# Substitutions in a minibinder against a Streptomyces xylosidase

The target is a putative xylosidase from Streptomyces azureus, possibly just one domain of it. The site consists mostly of beta strands, offering backbone hydrogen bonds and a mix of hydrophobic and charged side chains.

Target sequence: MPEGVIVDHALSETGEPSGLFTRVGGDQWEADFVVDPGEGAFTALRLDGGHCYRLHVAVSEVTAVARIGQVRSVLGSRPLPDSPITLRVRSTEPTWHGPDDIELGIGYGAGTDVLARLDGRYLSTEVAGGFTGRLVGMWTDSREVLVRRVRFAERRV

Starting minibinder, 66 residues: MEYEFEVRLVQTADGVIVTILIDGREQEFTYAPSYGNYDEDLIPIRVRFEDGEILELYIYKKRRRR

Folding the sequences together gives this model.
């Protein structure tokens, strides 16, 4: 059995790193990524390299960051525990007139320690101009990362 | 619908090695045809679970000149 697929990760025109993503087309979904407390793992909801809401696992903290074109904002952070952590990206009912609200947080079983909550409209083609739709997934700027568990759940239609 | 699996990502000089495991066993996956996909930086793959459910994933790729 082959160990995996080698994907050429030469820098894109935008400098986006290689990763693994799935398409999300609606609201009320939840994605969990269980990673070791180390550096370099990113979990994100993205439209493109310039429009994303992400959680970044650094040496001593998990940081929630939004990038909306030229605007980059650090939204919150938590100290890293000594054990694996659940990075959670969740789409919920909108607070305003957007398509949904996006929560970025750390999962604790059924509960979530929410680091940030943002309007999902800023990751739309009206803002970014692309055609790919929103993707949720992960990537890394380290040589290797193990995602111990990926869980993706959405409301059944 | 709920999907659960393990992923290992390893960056190499030639690209990213992606390994997907379900219940501790490495999974084979196939490249899906790119219906209506205009983003050459995304490679669709399909992972089939034992209950017949299929999850479509995208490996991010930048095309090389050669």
């Amino acid at each position: 059995m082959p160990e995996g697929v080698i994907v050429d990760h030469a820098l894109s025109e935008t400098g986006e790193p290689s990763g693994l993503f799935t398409r999300v087309g609606g609201d009320q979904w939840e994605a969990d990524f269980v990673v070791d407390p180390g550096e370099g793992a990113f979990t994100a909801l993205r439209l493109d390299g310039g429009h994303c809401y992400r959680l970044h696992v650094a040496v001593s903290e998990v940081t929630a960051v939004a990038r909306i074109g030229q605007v980059r904002s650090v939204l919150g952070s938590r100290p890293l525990p000594d054990s694996p952590i659940t990075l959670r990206v969740r789409s919920t009912e909108p607070t305003w007139h957007g398509p949904d609200d996006i929560e970025l947080g750390i999962g604790y079983g059924a509960g979530t320690d929410v680091l940030a909550r943002l309007d999902g409209r800023y990751l739309s083609t009206e803002v970014a101009g692309g055609f790919t739709g929103r993707l949720v997934g992960m990537w890394t700027d380290s040589r290797e990362v193990l995602v111990r568990r990926v869980r993706f759940a959405e409301r059944r239609v | 619908m709920e999907y659960e699996f393990e992923v290992r990502l390893v960056q190499t000089a030639d690209g990213v090695i992606v390994t997907i495991l379900i219940d501790g066993r490495e999974q084979e996956f196939t490249y899906a045809p790119s219906y209506g996909n205009y983003d050459e930086d995304l490679i669709p793959i399909r992972v089939r679970f034992e209950d017949g459910e299929i999850l479509e994933l995208y490996i991010y790729k930048k095309r090389r000149r050669r």

All structures and binding outcomes here come from computation, and none has been measured.

At the start, the binder's first strand pairs with the target from Arg143 to Glu154, while its fifth strand pairs with target Gly19 and Phe21. Each step modifies the baseline, meaning the best design so far.

## Step 1: E2T, E6Q, V7A and V16F

This variant is predicted to be a far better binder than the baseline. Binder Thr2 gives up a salt bridge to target Arg151, while Gln6 still rests against target Leu146 and Arg148. Binder Ala7 keeps its backbone bond to target Val147 but sheds valine's contacts with Leu20 and Val150. Binder Phe16 lies against target Ser18 and Gly19, dropping a backbone bond to target Val7.

The pose shifts, and binder Arg8 gains a salt bridge to target Glu144. No substitution can be credited alone, and all four carry forward.

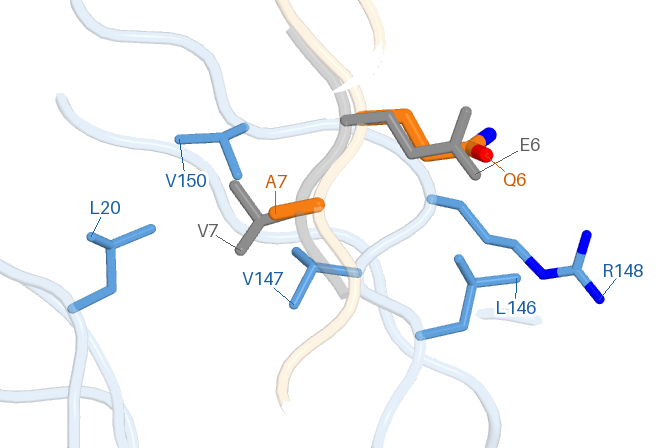
V7A and E6Q, with old side chains gray, new ones orange, and target Leu20, Leu146, Val147, Arg148 and Val150 blue. The close-ups each come from a single predicted structure, whose polar contacts are dashed; a bond that most other predictions lack is treated as absent in the text.

## Step 2: D39P

The computed call on D39P is weaker binding. Neither residue at this binder loop position holds a lasting target contact, yet binder Glu4 leaves target Arg151 and binder Lys61 loses a hydrogen bond to target Ser18. Proline may constrain the loop awkwardly. The baseline stays.

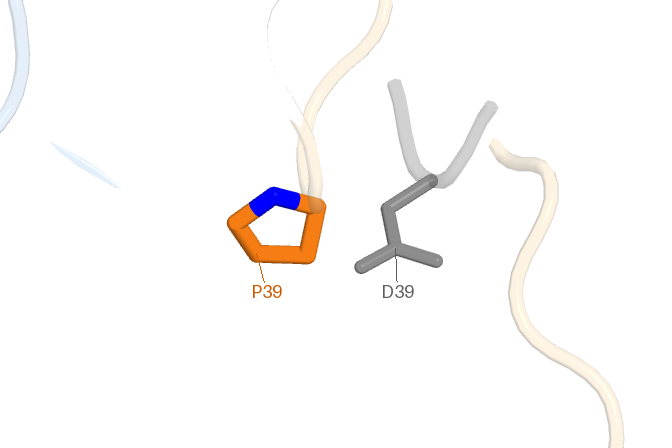
D39P, with no target residue near enough to draw.

## Step 3: A7E

It seems from the prediction that A7E binds far less strongly than the baseline. Binder Ala7 pairs with the backbone of target Val147, whereas the glutamate variant cannot be placed reliably. Burying a charge among hydrophobic side chains is a plausible cause, and alanine stays.

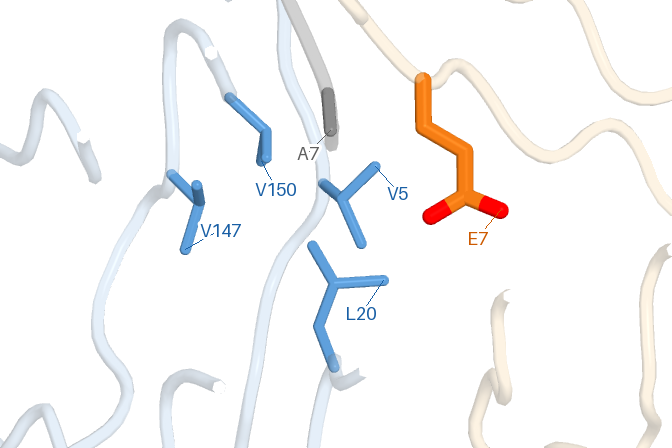
A7E with target Val5, Leu20, Val147 and Val150.

## Step 4: E4D

My read on E4D is a large loss in predicted affinity. Binder Asp4 keeps the salt bridge to target Arg149 but lacks glutamate's contact with Arg151, and binder Lys61 loses its hydrogen bond to target Ser18. The charge is unchanged, so reach may matter here. Glutamate is retained.

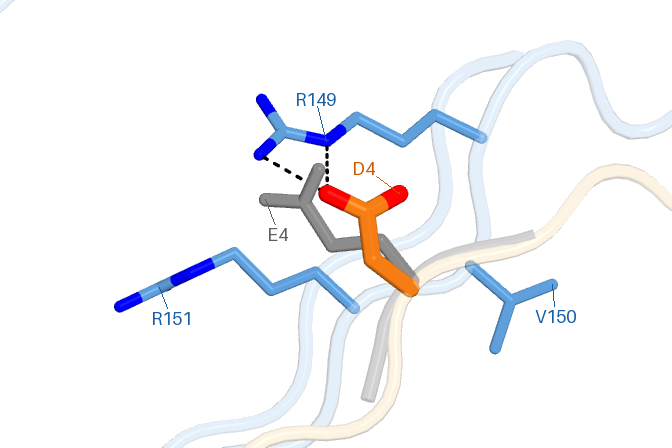
E4D with target Arg149, Val150 and Arg151.

## Step 5: Q11N

Within the binder, Q11N increases modelled affinity. Like glutamine, Asn11 hydrogen-bonds to the backbones of target Thr140 and Arg143. It no longer leans on Arg143, but adds a hydrogen bond to the backbone of target Ser142. The shorter amide appears to fit this turn more neatly, and it joins the baseline.

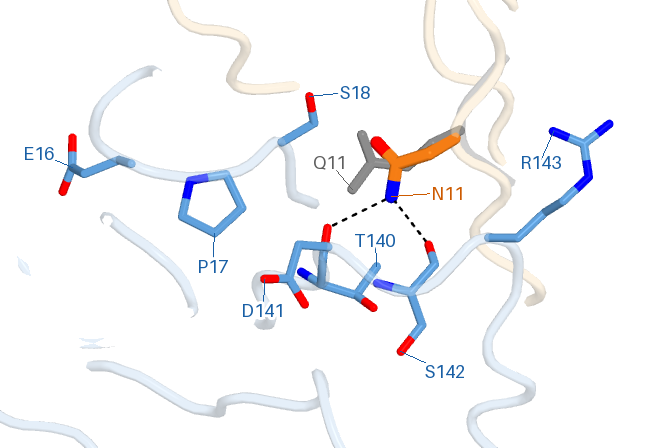
Q11N with target Thr140, Asp141, Ser142 and Arg143.

## Step 6: V18L

With V18L in place, the binder is predicted to fall far below the baseline. Either side chain reaches target Leu20 from the second strand, but binder Leu9 now loses target Leu20 and Thr140, and binder Arg8 loses target Glu144. The extra bulk may crowd the first strand, so valine stays.

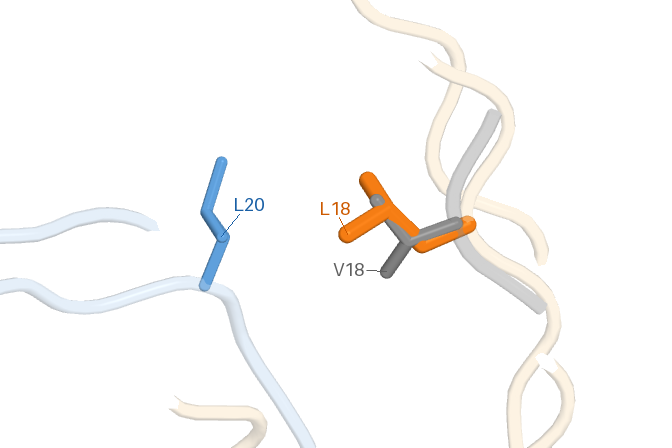
V18L with target Leu20.

## Step 7: Y3M, A7M, L57S and Y60Q

This variant is computed to be a far worse binder than the baseline. Binder Met3 preserves backbone pairing, and Met7 reaches target Phe33, Met138, Val147 and Val150. However, binder Ser57 only grazes target Leu20 and Thr22, where leucine sits snugly, and binder Gln60 loses tyrosine's contacts with target Glu16, Pro17 and Phe21.

The pose shifts. Crowding at binder position 7 and a looser fifth strand could both contribute, and the set is dropped.

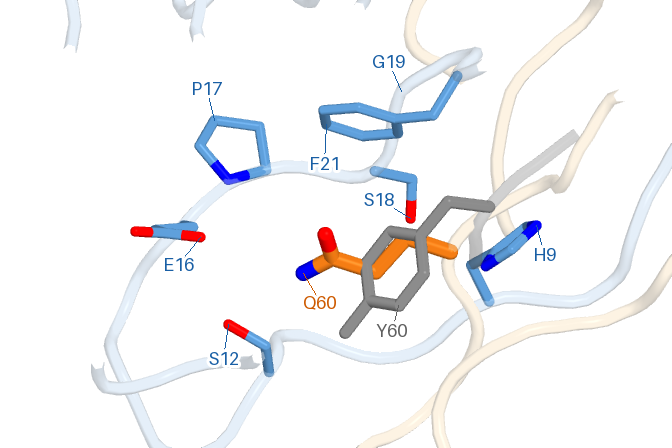
Y60Q with target Glu16, Pro17, Ser18, Gly19 and Phe21.

## Step 8: R63V

For R63V, the predicted call is weakened binding. Neither side chain steadily engages the target from this binder loop. Elsewhere, binder Glu4 loses its close fit against target Arg149, and binder Leu55 leaves target Phe152. The local contacts do not explain this, and arginine remains.

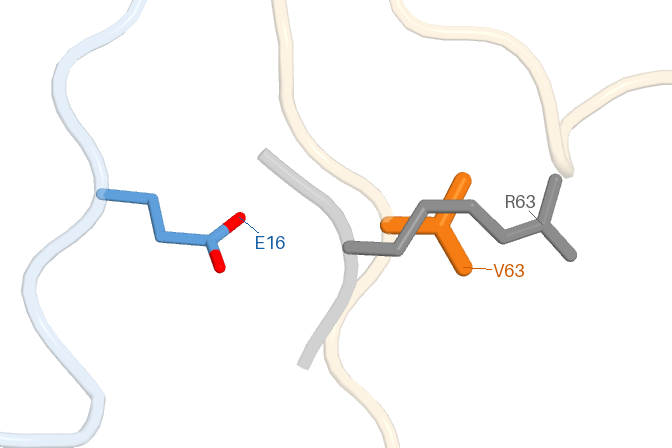
R63V with target Glu16.

## Step 9: K61A

In the model, K61A seems to bind less strongly than the baseline. Both lysine and alanine merely brush target Ser18, but neighboring binder Tyr60 loses its hydrogen bond to target Glu16, and binder Leu55 loses target Phe152. Lysine may help position the fifth strand, and it is kept.

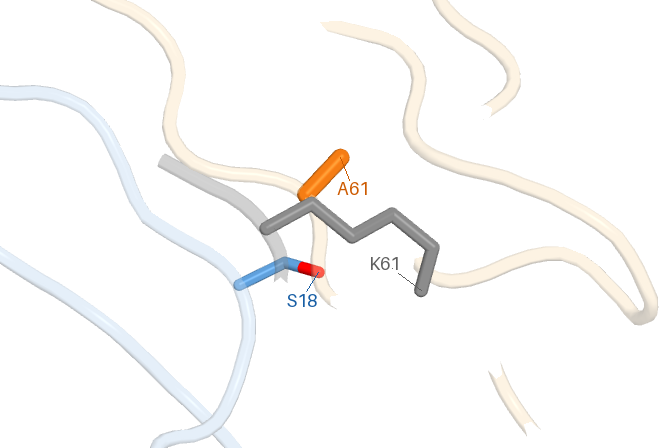
K61A with target Ser18.

## Step 10: M1K, L42V, L55I and Y60L

I read this set as a loss in computed affinity. Binder Lys1 keeps the backbone bond to target Glu154, but binder Val42 and Ile55 lose target Leu135 and Phe152, respectively. Binder Leu60 retains target Phe21 and trades Glu16 and Pro17 for Arg46 and Leu135. Those new contacts may not repay the lost packing and hydrogen bond. Nothing carries forward.

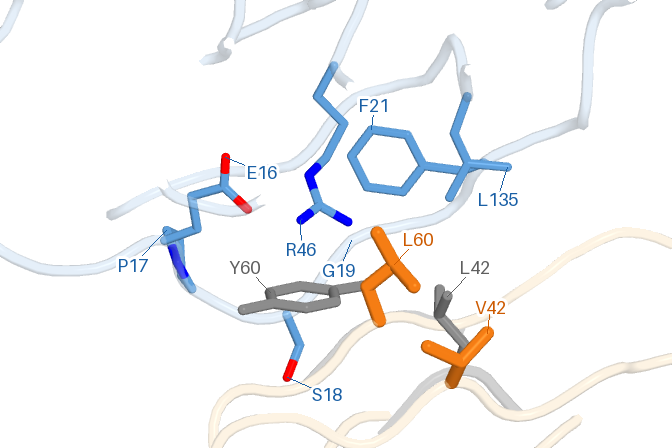
Y60L and L42V with target Glu16, Pro17, Phe21, Arg46 and Leu135.

## Step 11: M1R, Y3F, L9F and A13P

Together, these substitutions decrease the binder's predicted affinity. Binder Arg1 and Phe3 maintain backbone pairing, and Pro13, like alanine, has no lasting target contact. Binder Phe9 occupies much the same hydrophobic patch as leucine, exchanging side-chain contact with target Val145 for Met138. The ring may fit less well, but its effect is not isolated. The baseline stands.

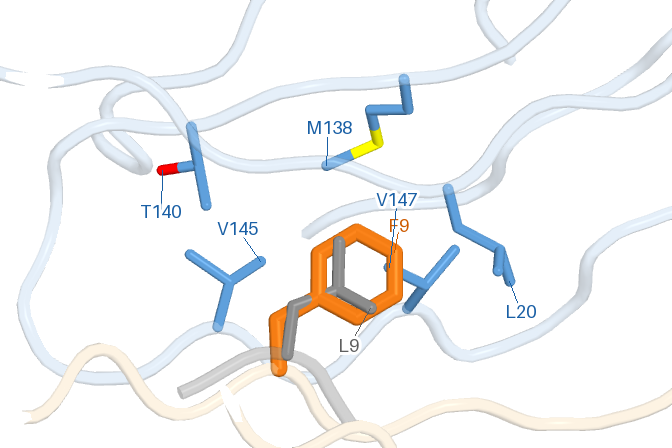
L9F with target Leu20, Met138, Thr140, Val145 and Val147.

## Step 12: D39P

With D39P in place, now alongside Asn11, the binder is expected to underperform the baseline by a wide margin. Unlike aspartate, binder Pro39 meets target Thr132, and binder Asn37 picks up target Phe131. But the pose shifts, and binder Tyr60 loses its hydrogen bond to target Glu16. The loop contacts may come at the expense of the overall fit, and proline is again discarded.

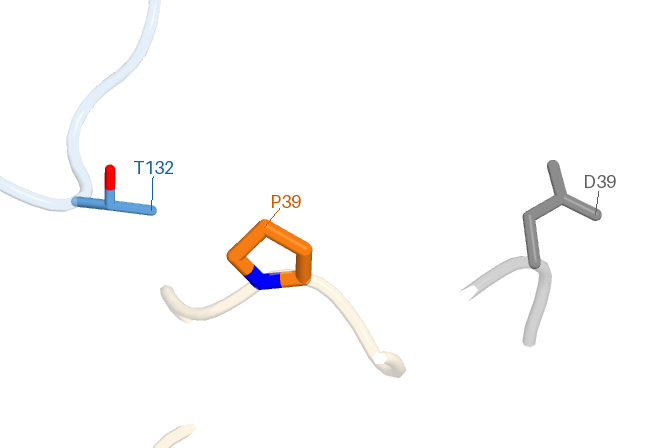
D39P with target Thr132, the old binder overlaid on the new pose.

## Step 13: V18G

The V18G variant is modelled as a far worse binder than the baseline. Glycine removes valine's contact with target Leu20 and only skims target Val5 and Ile6. The pose moves, and binder Leu9 also loses Leu20. Since leucine fares poorly here too, the retained valine seems to fill the space without overfilling it.

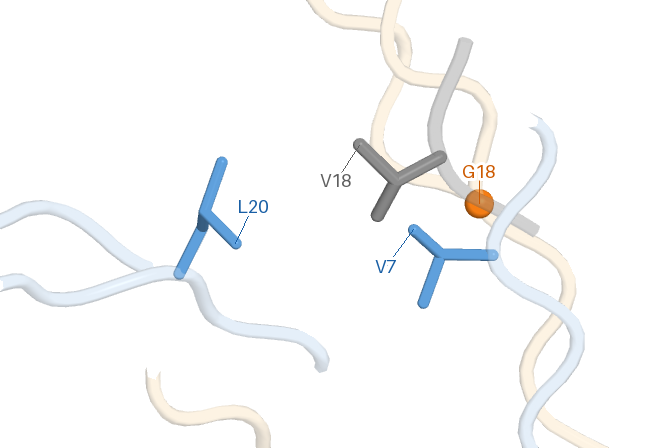
V18G with target Val7 and Leu20.

## Step 14: E40D

The call on E40D is weaker predicted binding. Binder Glu40, on the fourth strand, sits near the similarly charged target Glu16, while aspartate makes no persistent contact. Separating like charges would ordinarily help, so the contacts do not account for this result. Glutamate stays.

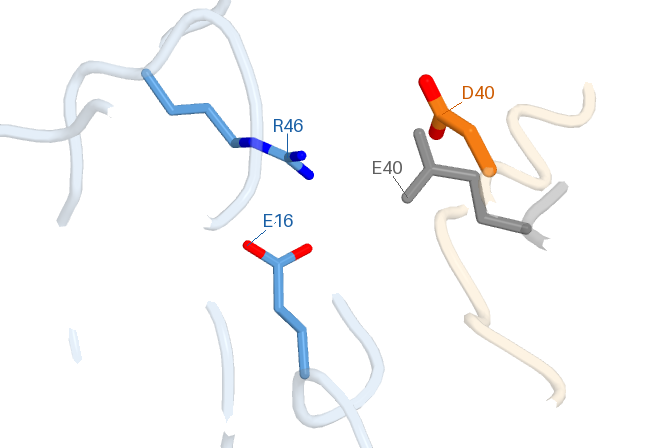
E40D with target Glu16 and Arg46.

## Step 15: L9A, E40I, L57P and K61Y

This variant seems, by computation, to bind far less strongly than the baseline. No dependable arrangement emerges, leaving only the old contacts as a guide. Binder Leu9 nestles among target Leu20, Thr140, Val145 and Val147, and binder Leu57 covers target Leu20 and Thr22. Alanine could leave a cavity and proline could disrupt the fifth strand, though the other substitutions may contribute. All are dropped.

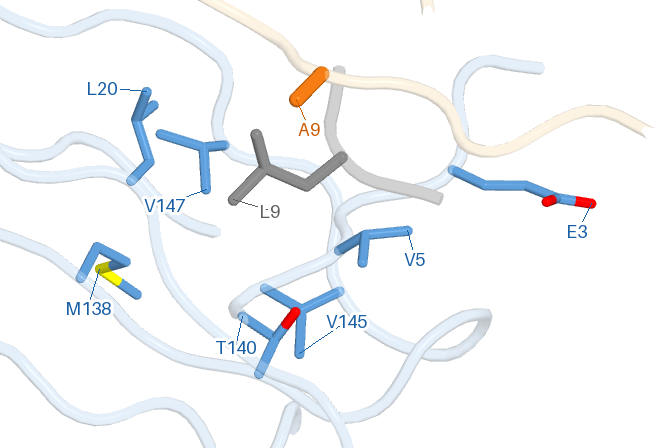
L9A with target Leu20, Met138, Thr140, Val145 and Val147.

## Step 16: Y3H, E4R, L57F and K61R

My reading here is a large drop in predicted affinity. The binder's placement is uncertain, so its new contacts are unknown. Binder Arg4 puts a positive charge where glutamate pairs with target Arg149, and binder Phe57 adds bulk where leucine meets target Leu20 and Thr22. Repulsion and crowding are both plausible, and the baseline is unchanged.

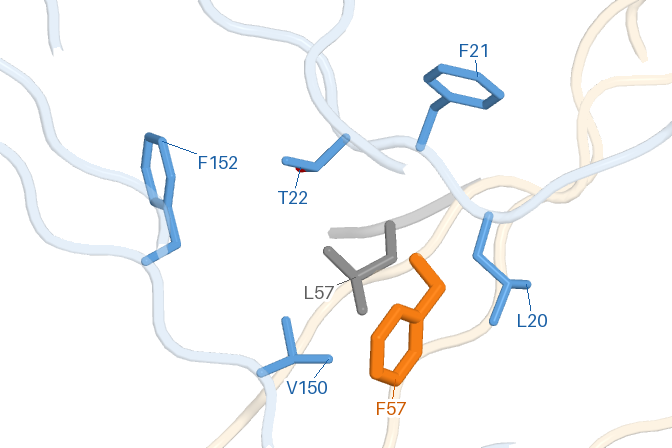
L57F with target Leu20, Phe21, Thr22, Val150 and Phe152.

## Step 17: M1F, L9V, V10Y and F16L

These substitutions sharply decrease the binder's computed affinity, and the complex cannot be modelled with confidence. In the baseline, binder Leu9 fills a largely hydrophobic patch, while binder Phe16 covers target Ser18, Gly19 and Thr140. Shrinking both could loosen this region, though the new rings at binder positions 1 and 10 may also matter. None is kept.

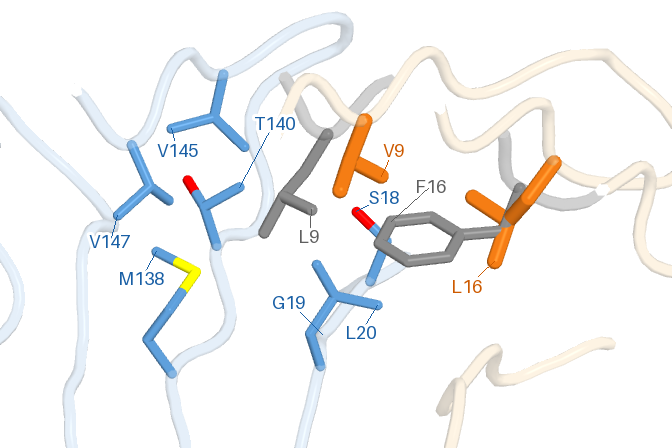
L9V and F16L with target Ser18, Gly19, Leu20, Thr140, Val145 and Val147.

## Step 18: M1F, E4V, E56D and R64F

With these in place, the binder is predicted to trail the baseline badly. Binder Phe1 gains target Arg156, and binder Asp56, like glutamate, hardly reaches target Thr22. Binder Val4 touches target Arg149 and Arg151 but cannot form a salt bridge, and binder Phe64 loses arginine's contact with target Thr14. The missing charge pair is one possible cause, and the set is discarded.

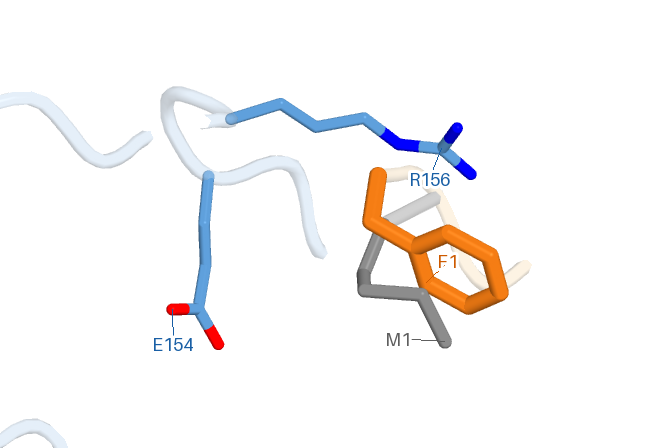
M1F with target Glu154 and Arg156.

## Step 19: Y3I

The Y3I variant is predicted to be a far worse binder than the baseline. Its backbone bond to target Phe152 survives, but the pose shifts. Binder Glu4 and Leu55 lose packing against target Arg149 and Phe152, respectively, and binder Tyr60 loses its hydrogen bond to target Glu16. Tyrosine may support the binder's own shape, and it stays.

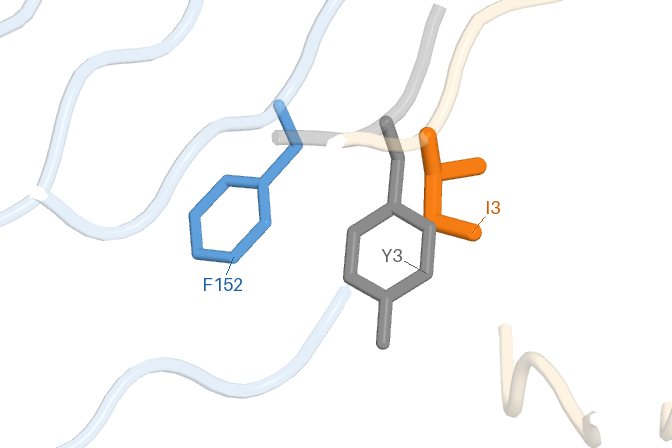
Y3I with target Phe152.

## The design with E2T, E6Q, V7A, Q11N and V16F

The best design overall comes from step 5. It is predicted to bind far better than the start, with a confidently modelled interface.

Final sequence: MTYEFQARLVNTADGFIVTILIDGREQEFTYAPSYGNYDEDLIPIRVRFEDGEILELYIYKKRRRR

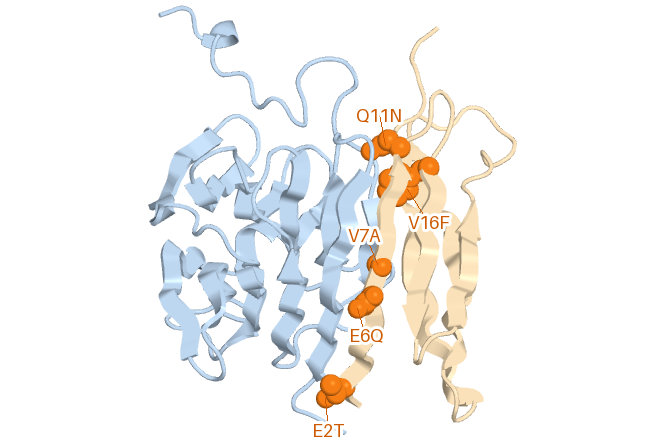
The final complex, with the target pale blue, the binder pale orange and side chains that differ from the start as orange spheres.

## What this target wants from a binder

The predictions favor backbone pairing along both sides of the site: the binder's first strand with target Arg143 to Glu154, and binder Tyr58 and Tyr60 with target Phe21 and Gly19. Between them, they favor closely sized hydrophobic side chains, with binder Leu9, Val18 and Leu57 around target Leu20, and binder Phe5 and Phe16 on nearby surfaces. The size evidence is clearest at binder position 18, since positions 9, 16 and 57 change only in groups and position 5 is untested.

For polar contacts, the predictions favor glutamate at binder position 4 facing target Arg149, and asparagine at position 11 bonding to the target's turn. The hydrogen bond from binder Tyr60 to target Glu16 also looks worth keeping, as it disappears in several variants with weaker predicted binding.

On the binder, the predictions argue against glutamate in place of the small Ala7, a shorter acid at 4 or 40, proline at 39, and leucine or glycine at 18. They also favor keeping binder Tyr3, Lys61 and Arg63, whose side chains have little direct contact with the target but may help hold the interface in position.